# Side-chain swaps in an antibody against a GAF domain protein

The starting design is an antibody Fv, a paired VH and VL, with no settled position on its target, a GAF domain-containing protein from Micrococcaceae. Every structure and binding change here is a computer prediction, not an observation.

Target: MGKAALTPVNQKRTRQHAVAALGASGKFLLTPEQAEAERLKSLRETNLLDSGPEEPFDRIVGATRKFFNVGAASLSLIDGDVQHFKSVVGPLRDETPRQIALCTATVERNTMLIINDTLTDDRFASNPLVVGDPHIRFYAGFPLHGPRGWNIGTLCIIDQKPRSFPPSEQQVLRILAAIAQSYIDIRT

Starting design: VH: EVQLVQSGAEVKKPGESLKISCKGSGYSFTDSLIGWVRQMPGKGLEWMGIIFPVISRTRYSPSFQGQVTISADKSISTAYLQWSSLKASDTAMYYCARIPVDDNTIIKMIWGQGTMVTVSS VL: DIQMTQSPSTLSASVGDRVTITCRASQSIGNLLAWYQQRPGKAPKLLIYKASSLESGVPSRFSGSGSGTEFTLTISSLQPDDFATYYCQHLLSVDLTVTFGQGTKVEIK

Predicted starting complex, target first:
């Protein structure tokens, strides 16, 4: 298990991740391990992982997929090693290793992640979900947060065809994410 | 300071057309939604519809679908409410309102001052 | 469509009274609820947003509570300026629509 090991190489990576964590929370610089522990604590405090399907989230995800007319939409939660779907519509697996989940990149940000064509993005062109099933070509995801502002998951849309995503559509995804965020906020 | 300034009161006859306006200032017009609300004399607030100024897309309350037109001109930060043929029953106060979507939150609705429309023979 | 039901429709109260107005949503709306005060001939004035957040400049005698489907506006000690009509309002549904309660008129007893 390499998770607990701290070496000089890990310290260099820690500074890069700590800058990202500071941007997410606006707090003192944390090591990546400290930031991840706080993020997971935030996720657990929502009780979203243990509550099963919930109608408000299913409504939001369904409305999101319908509005954008895309192949899939989801509210995803990024746990330690696994992406879970709180809600999903479309042909996606129930669980995805965190390492290959596109939403992992979104929770590392405070802003929407847009990939108009995954095959033209060096970060994702060789990703197993792109080169293999479900052959994701388009992704847009907006980070959702738990207590104290830590990013715990995303509201996202996915398609098997490249797609433009202009500012007008970005605004709608922000609105739908804000509605989802309100349901998260009331749990804590 | 966020402000919504509506056009002045109107006195019209049945059958006439009308377009009233709502000009926003103090915020990015395209980072918000604009809604319209009717209040008939002595009655409650009635949602009419909303526009996404960025995409000029509207959603109407079923009671108002086909009865009015909501539009926007983002170059001048202005939303519009329009009738092609007024009826006496259109006599009411009309409010516009801004719904900001800030980051991933919806925080509050900010109202214009209202436009009184009187339609009488 | 989400329906918002206020109660009571009218209430009579005296200066100094504690006043409670309720609003029920037909489906969960999270905390996306606002409370407005409207005096005759005036535009609605925001009191409470996101169910419990007090708008700047609103007296602390106003408070909001609730989430999901049940919401309450409380005026802890009614003042002369508080005789008005109060509306709850769902800020924005997933259908991208807005819904108002029918209003509660607070009258001098």
């Amino acid at each position: 298990m390499g998770k607990a090991a701290l070496t000089p190489v890990n310290q260099k990576r820690t500074r890069q991740h700590a800058v990202a964590a500071l941007g997410a929370s606006g707090k003192f610089l944390l090591t990546p391990e400290q930031a991840e522990a706080e993020r997971l604590k935030s996720l657990r405090e929502t009780n979203l992982l243990d509550s099963g399907p919930e109608e408000p989230f299913d409504r939001i995800v369904g409305a999101t997929r319908k509005f954008f007319n895309v192949g899939a939409a989801s509210l995803s939660l990024i746990d330690g090693d696994v992406q879970h779907f709180k809600s999903v519509v479309g042909p996606l697996r129930d669980e995805t290793p965190r390492q290959i989940a596109l939403c992992t990149a979104t929770v590392e940000r405070n802003t929407m992640l847009i990939i108009n064509d995954t095959l033209t993005d060096d970060r994702f062109a060789s990703n197993p979900l792109v080169v293999g099933d479900p052959h994701i070509r388009f992704y847009a995801g907006f980070p959702l947060h738990g207590p104290r502002g830590w990013n715990i998951g995303t509201l996202c849309i996915i398609d098997q065809k490249p797609r433009s995503f202009p500012p007008s559509e970005q605004q709608v995804l922000r609105i739908l994410a804000a509605i989802a965020q309100s349901y998260i906020d009331i749990r804590t | 300071e966020v402000q919504l300034v509506q056009s002045g009161a109107e006195v019209k006859k049945p059958g006439e057309s009308l377009k009233i306006s709502c000009k926003g200032s103090g915020y990015s017009f395209t980072d918000s939604l604009i809604g319209w609300v009717r209040q008939m004399p002595g009655k409650g607030l009635e949602w009419m519809g909303i526009i996404f100024p960025v995409i000029s897309r509207t959603r109407y309350s079923p009671s108002f679908q086909g009865q009015v037109t909501i539009s926007a001109d983002k170059s001048i930060s202005t939303a519009y409410l329009q009738w092609s043929s007024l009826k006496a029953s259109d006599t009411a106060m009309y409010y516009c309102a801004r719904i900001p979507v800030d980051d991933n939150t919806i925080i509050k609705m900010i109202w214009g001052q209202g436009t009184m429309v009187t339609v009488s023979s | 469509d989400i329906q918002m039901t206020q109660s009571p429709s009218t209430l009579s109260a005296s200066v100094g009274d504690r006043v409670t107005i309720t609003c029920r949503a037909s489906q969960s709306i999270g905390n996306l609820l606002a409370w407005y005060q409207q005096r005759p001939g005036k535009a609605p004035k925001l009191l409470i947003y996101k169910a419990s957040s007090l708008e700047s400049g609103v007296p602390s005698r106003f408070s909001g509570s609730g989430s999901g489907t049940e919401f309450t506006l409380t005026i802890s000690s009614l003042q002369p300026d508080d005789f008005a009509t109060y509306y709850c309002q769902h800020l924005l549904s997933v259908d991208l629509t807005v819904t108002f309660g029918q209003g509660t008129k607070v009258e001098i007893k």

Residues are numbered sequentially along each chain, not by an antibody scheme. Each mutant is built on the best design so far and compared with it.

## Leucine in place of VL Gly30, tyrosine in place of VL Asn31

Together, these CDR-L1 swaps are expected to lower affinity for the target. Neither version docks reliably, so there are no contacts to compare. Leucine restricts a backbone that glycine leaves flexible, and tyrosine adds a large ring, but either could be responsible. Both are dropped.

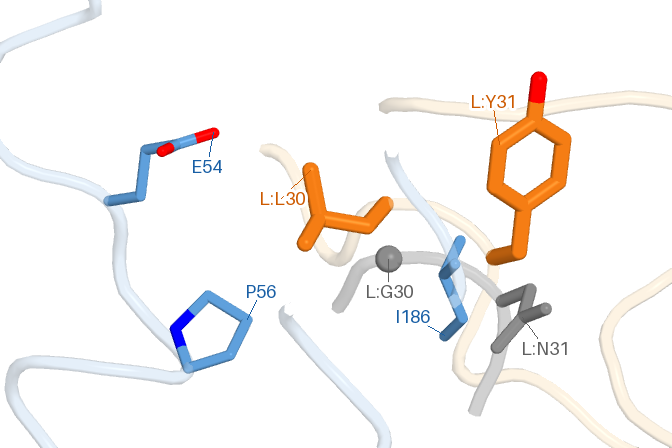
Leucine and tyrosine replace VL Gly30 and Asn31 near target Glu54, Pro56 and Ile186, with old side chains gray, new ones orange and target residues blue. These views use one predicted model apiece and draw its polar contacts as dashes; a bond that most other predictions lack is treated as absent in the text.

## Alanine in place of VH Val54

Alanine at this CDR-H2 position renders the binder less sticky in the prediction. It removes valine's two methyl groups, and perhaps some useful nonpolar surface, though no dependable pose backs that reading. Valine stays.

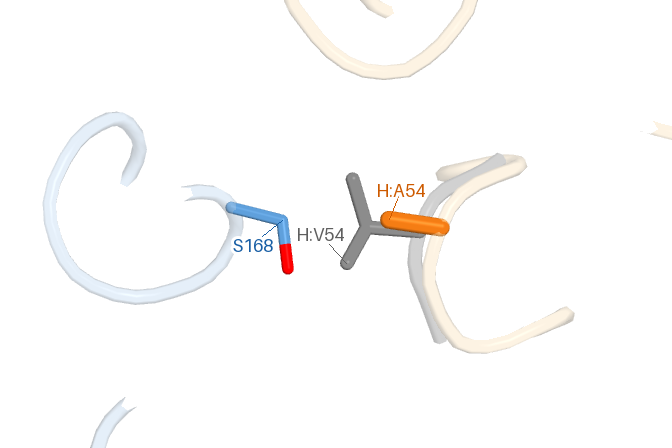
Alanine replaces VH Val54 near target Ser168.

## Methionine in place of VH Leu33

If methionine is introduced here in CDR-H1, the predicted verdict for binding is impairment. Both residues are hydrophobic and similar in size, so leucine's branched, less flexible shape may matter. With neither complex well defined, that remains a guess. Leucine is kept.

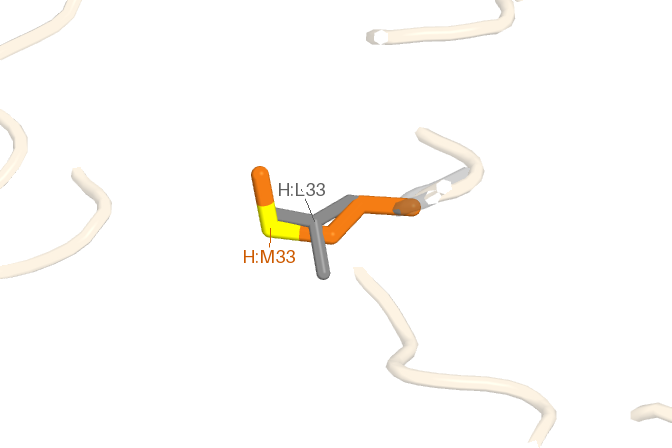
Methionine replaces VH Leu33, with no target residue close enough to draw.

## Phenylalanine in place of VH Val101

A quick pass on this CDR-H3 swap: it seems to hurt modelled binding. An aromatic ring needs much more room than valine and could crowd its neighbors, but both poses are too uncertain to show a clash. The swap is discarded.

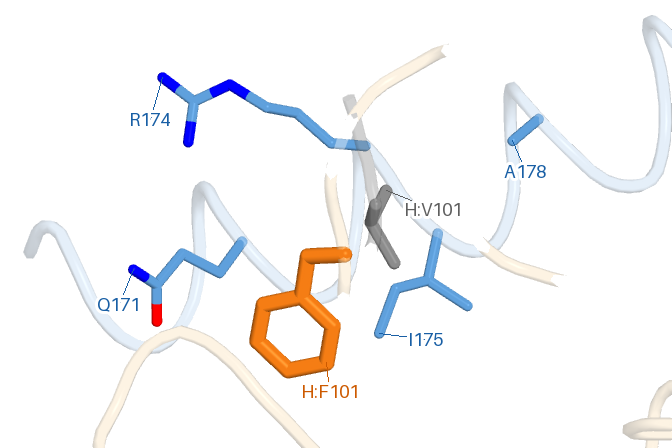
Phenylalanine replaces VH Val101 near target Gln171, Arg174, Ile175 and Ala178.

## Isoleucine in place of VH Leu33, glycine in place of VL Ser28

The thing to know about this pair is that it weakens the computed interaction. Isoleucine moves a branch closer to the CDR-H1 backbone, while glycine removes a hydroxyl and loosens CDR-L1. No reliable contacts explain the loss, and it cannot be pinned on one swap. Neither is carried forward.

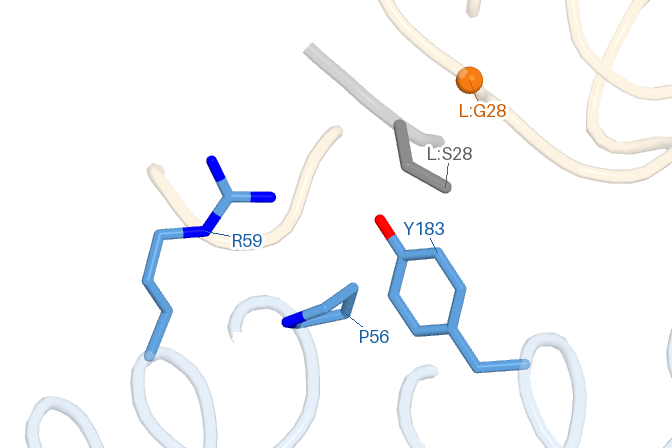
Glycine replaces VL Ser28 near target Pro56, Arg59 and Tyr183.

## Threonine in place of VH Ile55, glutamate in place of VH Asp103

Given these two swaps, predicted binding drops. Threonine makes its CDR-H2 position smaller and more polar, and glutamate extends a negative charge in CDR-H3 by one carbon. The binder still lacks a clear placement, so the cause is open. The starting design remains the best so far.

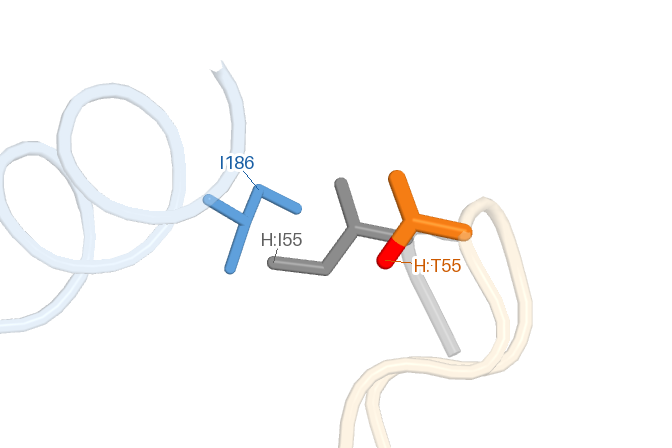
Threonine replaces VH Ile55 near target Ile186.

## Leucine in place of VL Ile29

Leucine here is expected to reduce affinity. This CDR-L1 position commonly points inward and supports the loop, so different branching might disturb the loop's shape. That is general antibody knowledge, since neither version offers trustworthy target contacts. Isoleucine stays.

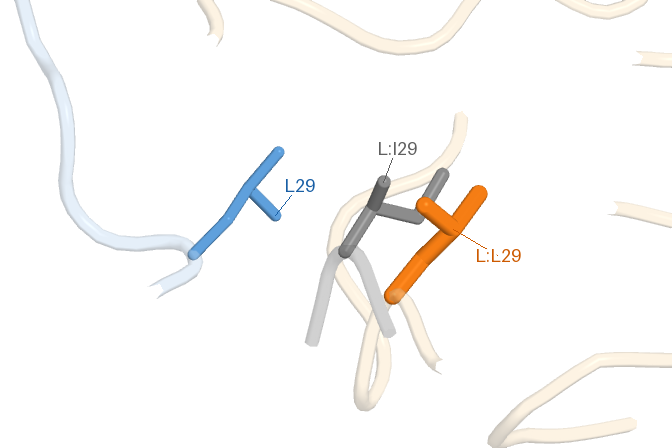
Leucine replaces VL Ile29, shown with the target's own Leu29.

## Methionine in place of VL Val94

This CDR-L3 swap makes the modelled binder less sticky toward the target. A longer, more flexible side chain may be harder to accommodate than compact valine, although neither can be placed against the target with confidence. The mutant is set aside.

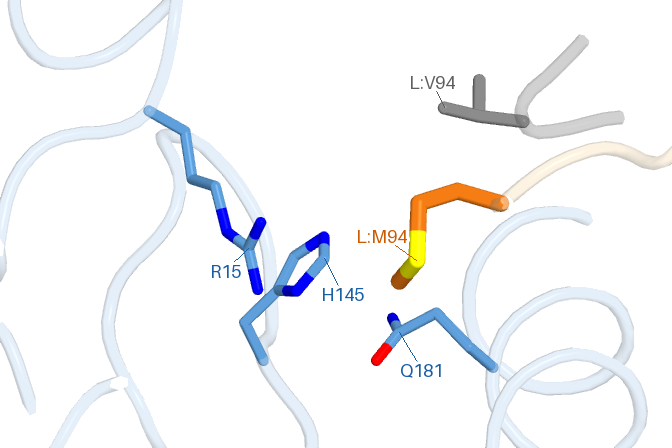
Methionine replaces VL Val94 near target Arg15, His145 and Gln181.

## Methionine in place of VL Asn31, phenylalanine in place of VL Leu92

If both swaps are made, the computed verdict is weaker binding. CDR-L1 loses a polar amide and CDR-L3 gains a ring, yet the added hydrophobic bulk leaves the pose unresolved. Their separate effects are unknown, and both are dropped.

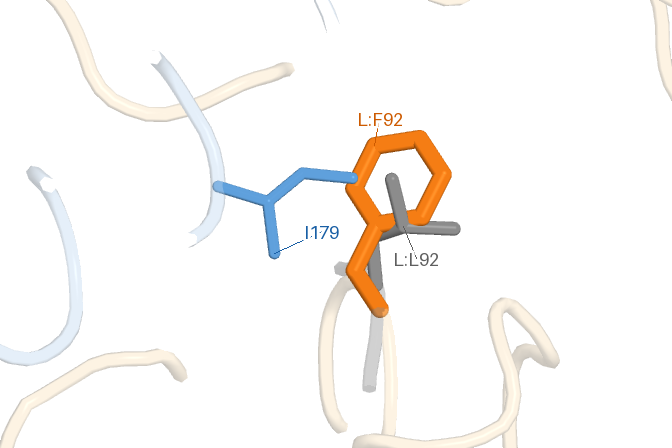
Phenylalanine replaces VL Leu92 near target Ile179.

## Serine in place of VH Phe52

In brief, serine seems to hurt predicted binding. Trading a broad aromatic face for a small hydroxyl plausibly costs CDR-H2 a packing surface, though there are no firm contacts on either side of the comparison. Phenylalanine is retained.

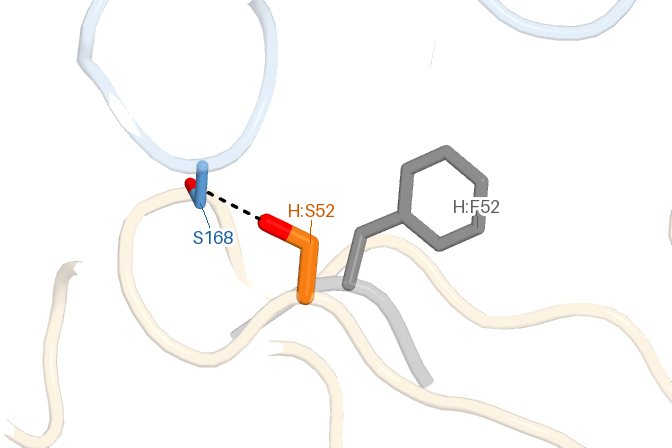
Serine replaces VH Phe52 near target Ser168.

## Alanine in place of VL Val94

The main point about alanine here is that it weakens the predicted interaction. The docking is again too uncertain to say why. Since smaller alanine and longer methionine both fare worse, valine's intermediate size and branched shape may suit this position. The starting design still leads.

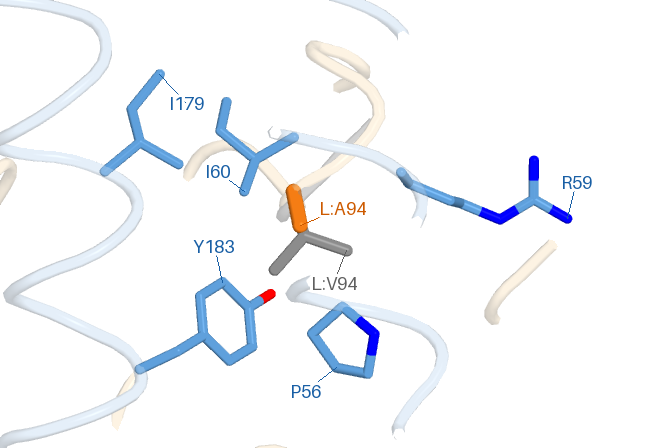
Alanine replaces VL Val94 near target Pro56, Arg59, Ile60, Ile179 and Tyr183.

## Phenylalanine in place of VL Leu96

With phenylalanine at this CDR-L3 position, predicted binding rises sharply. The leucine version has no settled pose, whereas the new ring rests against target Phe67 and Ile175.

Those two helical residues offer an aromatic and an aliphatic surface, both good partners for a flat, nonpolar ring. Phenylalanine probably spans them better than leucine can, giving the binder an anchor. This mutant becomes the best design so far.

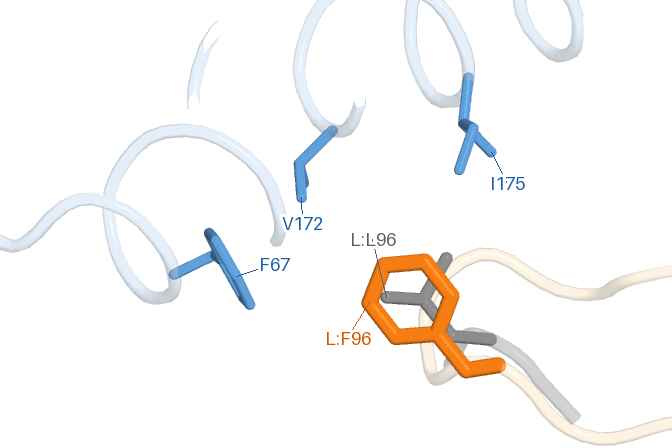
Phenylalanine replaces VL Leu96 near target Phe67, Val172 and Ile175.

## Isoleucine in place of VL Ser93

This swap, made alongside VL Phe96, is expected to lower affinity greatly. Serine only grazes target Ile179, and with isoleucine the binder loses its defined pose altogether.

A hydrophobic neighbor on the target does not guarantee room for a larger hydrophobic side chain. Isoleucine may crowd the interface or distort CDR-L3, the loop that also carries Phe96. Serine stays.

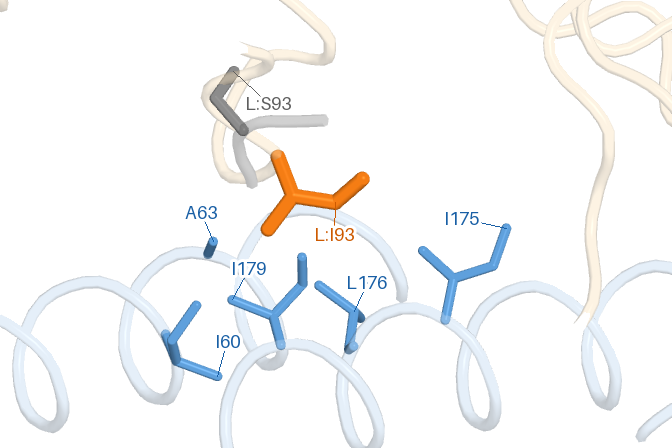
Isoleucine replaces VL Ser93 near target Ile60, Ala63, Ile175, Leu176 and Ile179.

## Aspartate in place of VH Ile55

Aspartate renders the binder far stickier in the prediction. Isoleucine makes only glancing contact with target Phe67 and Ser168, while aspartate sits against Ser168. Contacts also appear elsewhere: VH Arg57 hydrogen-bonds to the backbone of target Ser168, VH Ile106 meets target Ala178, and VL Gln27 meets target Arg59.

A short, charged side chain may suit this polar spot better than a poorly buried hydrophobic one, and gains on both chains suggest that the whole Fv settles differently. Polar threonine here belongs to a losing mutant, but it is uncharged, comes with a second swap and lacks the support of VL Phe96. Aspartate joins Phe96 in the best design so far.

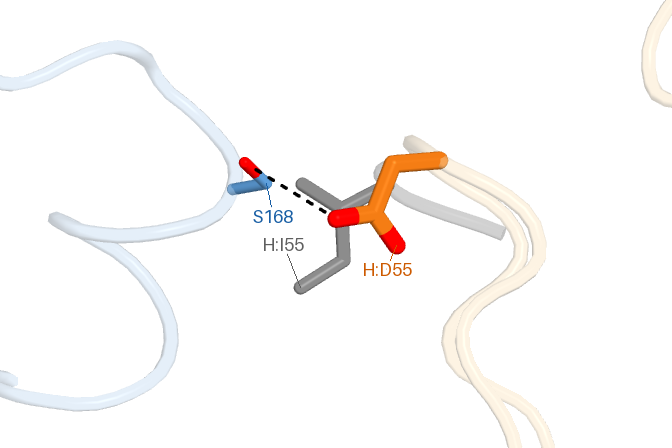
Aspartate replaces VH Ile55 near target Ser168.

## Asparagine in place of VH Asp102, serine in place of VH Ile107

If these CDR-H3 swaps are introduced, the predicted verdict is improvement. Neither position keeps a consistent contact with the target, before or after. Two contacts elsewhere actually disappear: the hydrogen bond from VH Arg57 to target Ser168, and the packing of VL Val94 against target Ile179.

The contacts therefore do not explain the gain. Removing a charge and a hydrophobic side chain might help the loop's shape or solvation, but neither swap can take the credit alone. Both are kept.

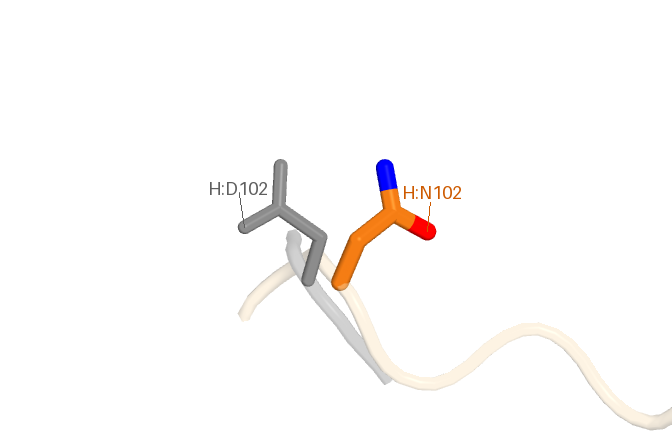
Asparagine replaces VH Asp102, with no target residue close enough to draw.

## The resulting design

The best design overall combines VL Phe96 with VH Asp55, Asn102 and Ser107. It is predicted to bind far better than the start, through a confidently modelled interface.

Final design: VH: EVQLVQSGAEVKKPGESLKISCKGSGYSFTDSLIGWVRQMPGKGLEWMGIIFPVDSRTRYSPSFQGQVTISADKSISTAYLQWSSLKASDTAMYYCARIPVNDNTISKMIWGQGTMVTVSS VL: DIQMTQSPSTLSASVGDRVTITCRASQSIGNLLAWYQQRPGKAPKLLIYKASSLESGVPSRFSGSGSGTEFTLTISSLQPDDFATYYCQHLLSVDFTVTFGQGTKVEIK

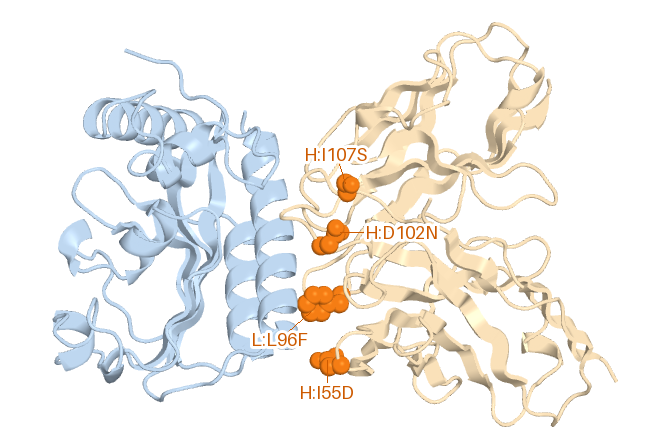
The whole final complex shows the target in pale blue and the binder in pale orange, with side chains that differ from the start as orange spheres.

## What this target wants from a binder

The predictions favor a binder that covers a largely helical site with a hydrophobic center. The clearest preference is for an aromatic ring at VL position 96, where phenylalanine nestles among target Phe67, Val172, Ile175 and Leu176. Around it, VH Phe52 meets target Val172, VH Leu33 meets Ile175, and VH Val101 meets Gln171 and Ile175. VL Val94 lies against target Arg59, Ile60 and Ala63. The comparisons favor a ring at VH 52 and branched aliphatic side chains at the other three, though they come from designs with uncertain poses. VH Ile106 extends the nonpolar cover to target Ala178, and VL Leu32 to Ile179 and Ser182.

The rim is more polar. Aspartate is favored over isoleucine at VH 55, where it joins VH Val54 against target Ser168. Backbone hydrogen bonds link VH Thr30 to target Gln171 and VL Ser28 to target Arg59. VH Arg57 and Arg59 lean on target Phe67, VH Asn104 on Phe142, and VL Asn31 and Ser67 on Ile186, although none of these supporting residues is tested alone.

The predictions disfavor isoleucine's bulk at VL 93, a ring at VH 101, trimming VH 52 or 54, and either lengthening or shortening VL 94. They favor well-fitted hydrophobic side chains at the center, a small residue at VL 93, and the neutral, polar pair of asparagine and serine at VH 102 and 107.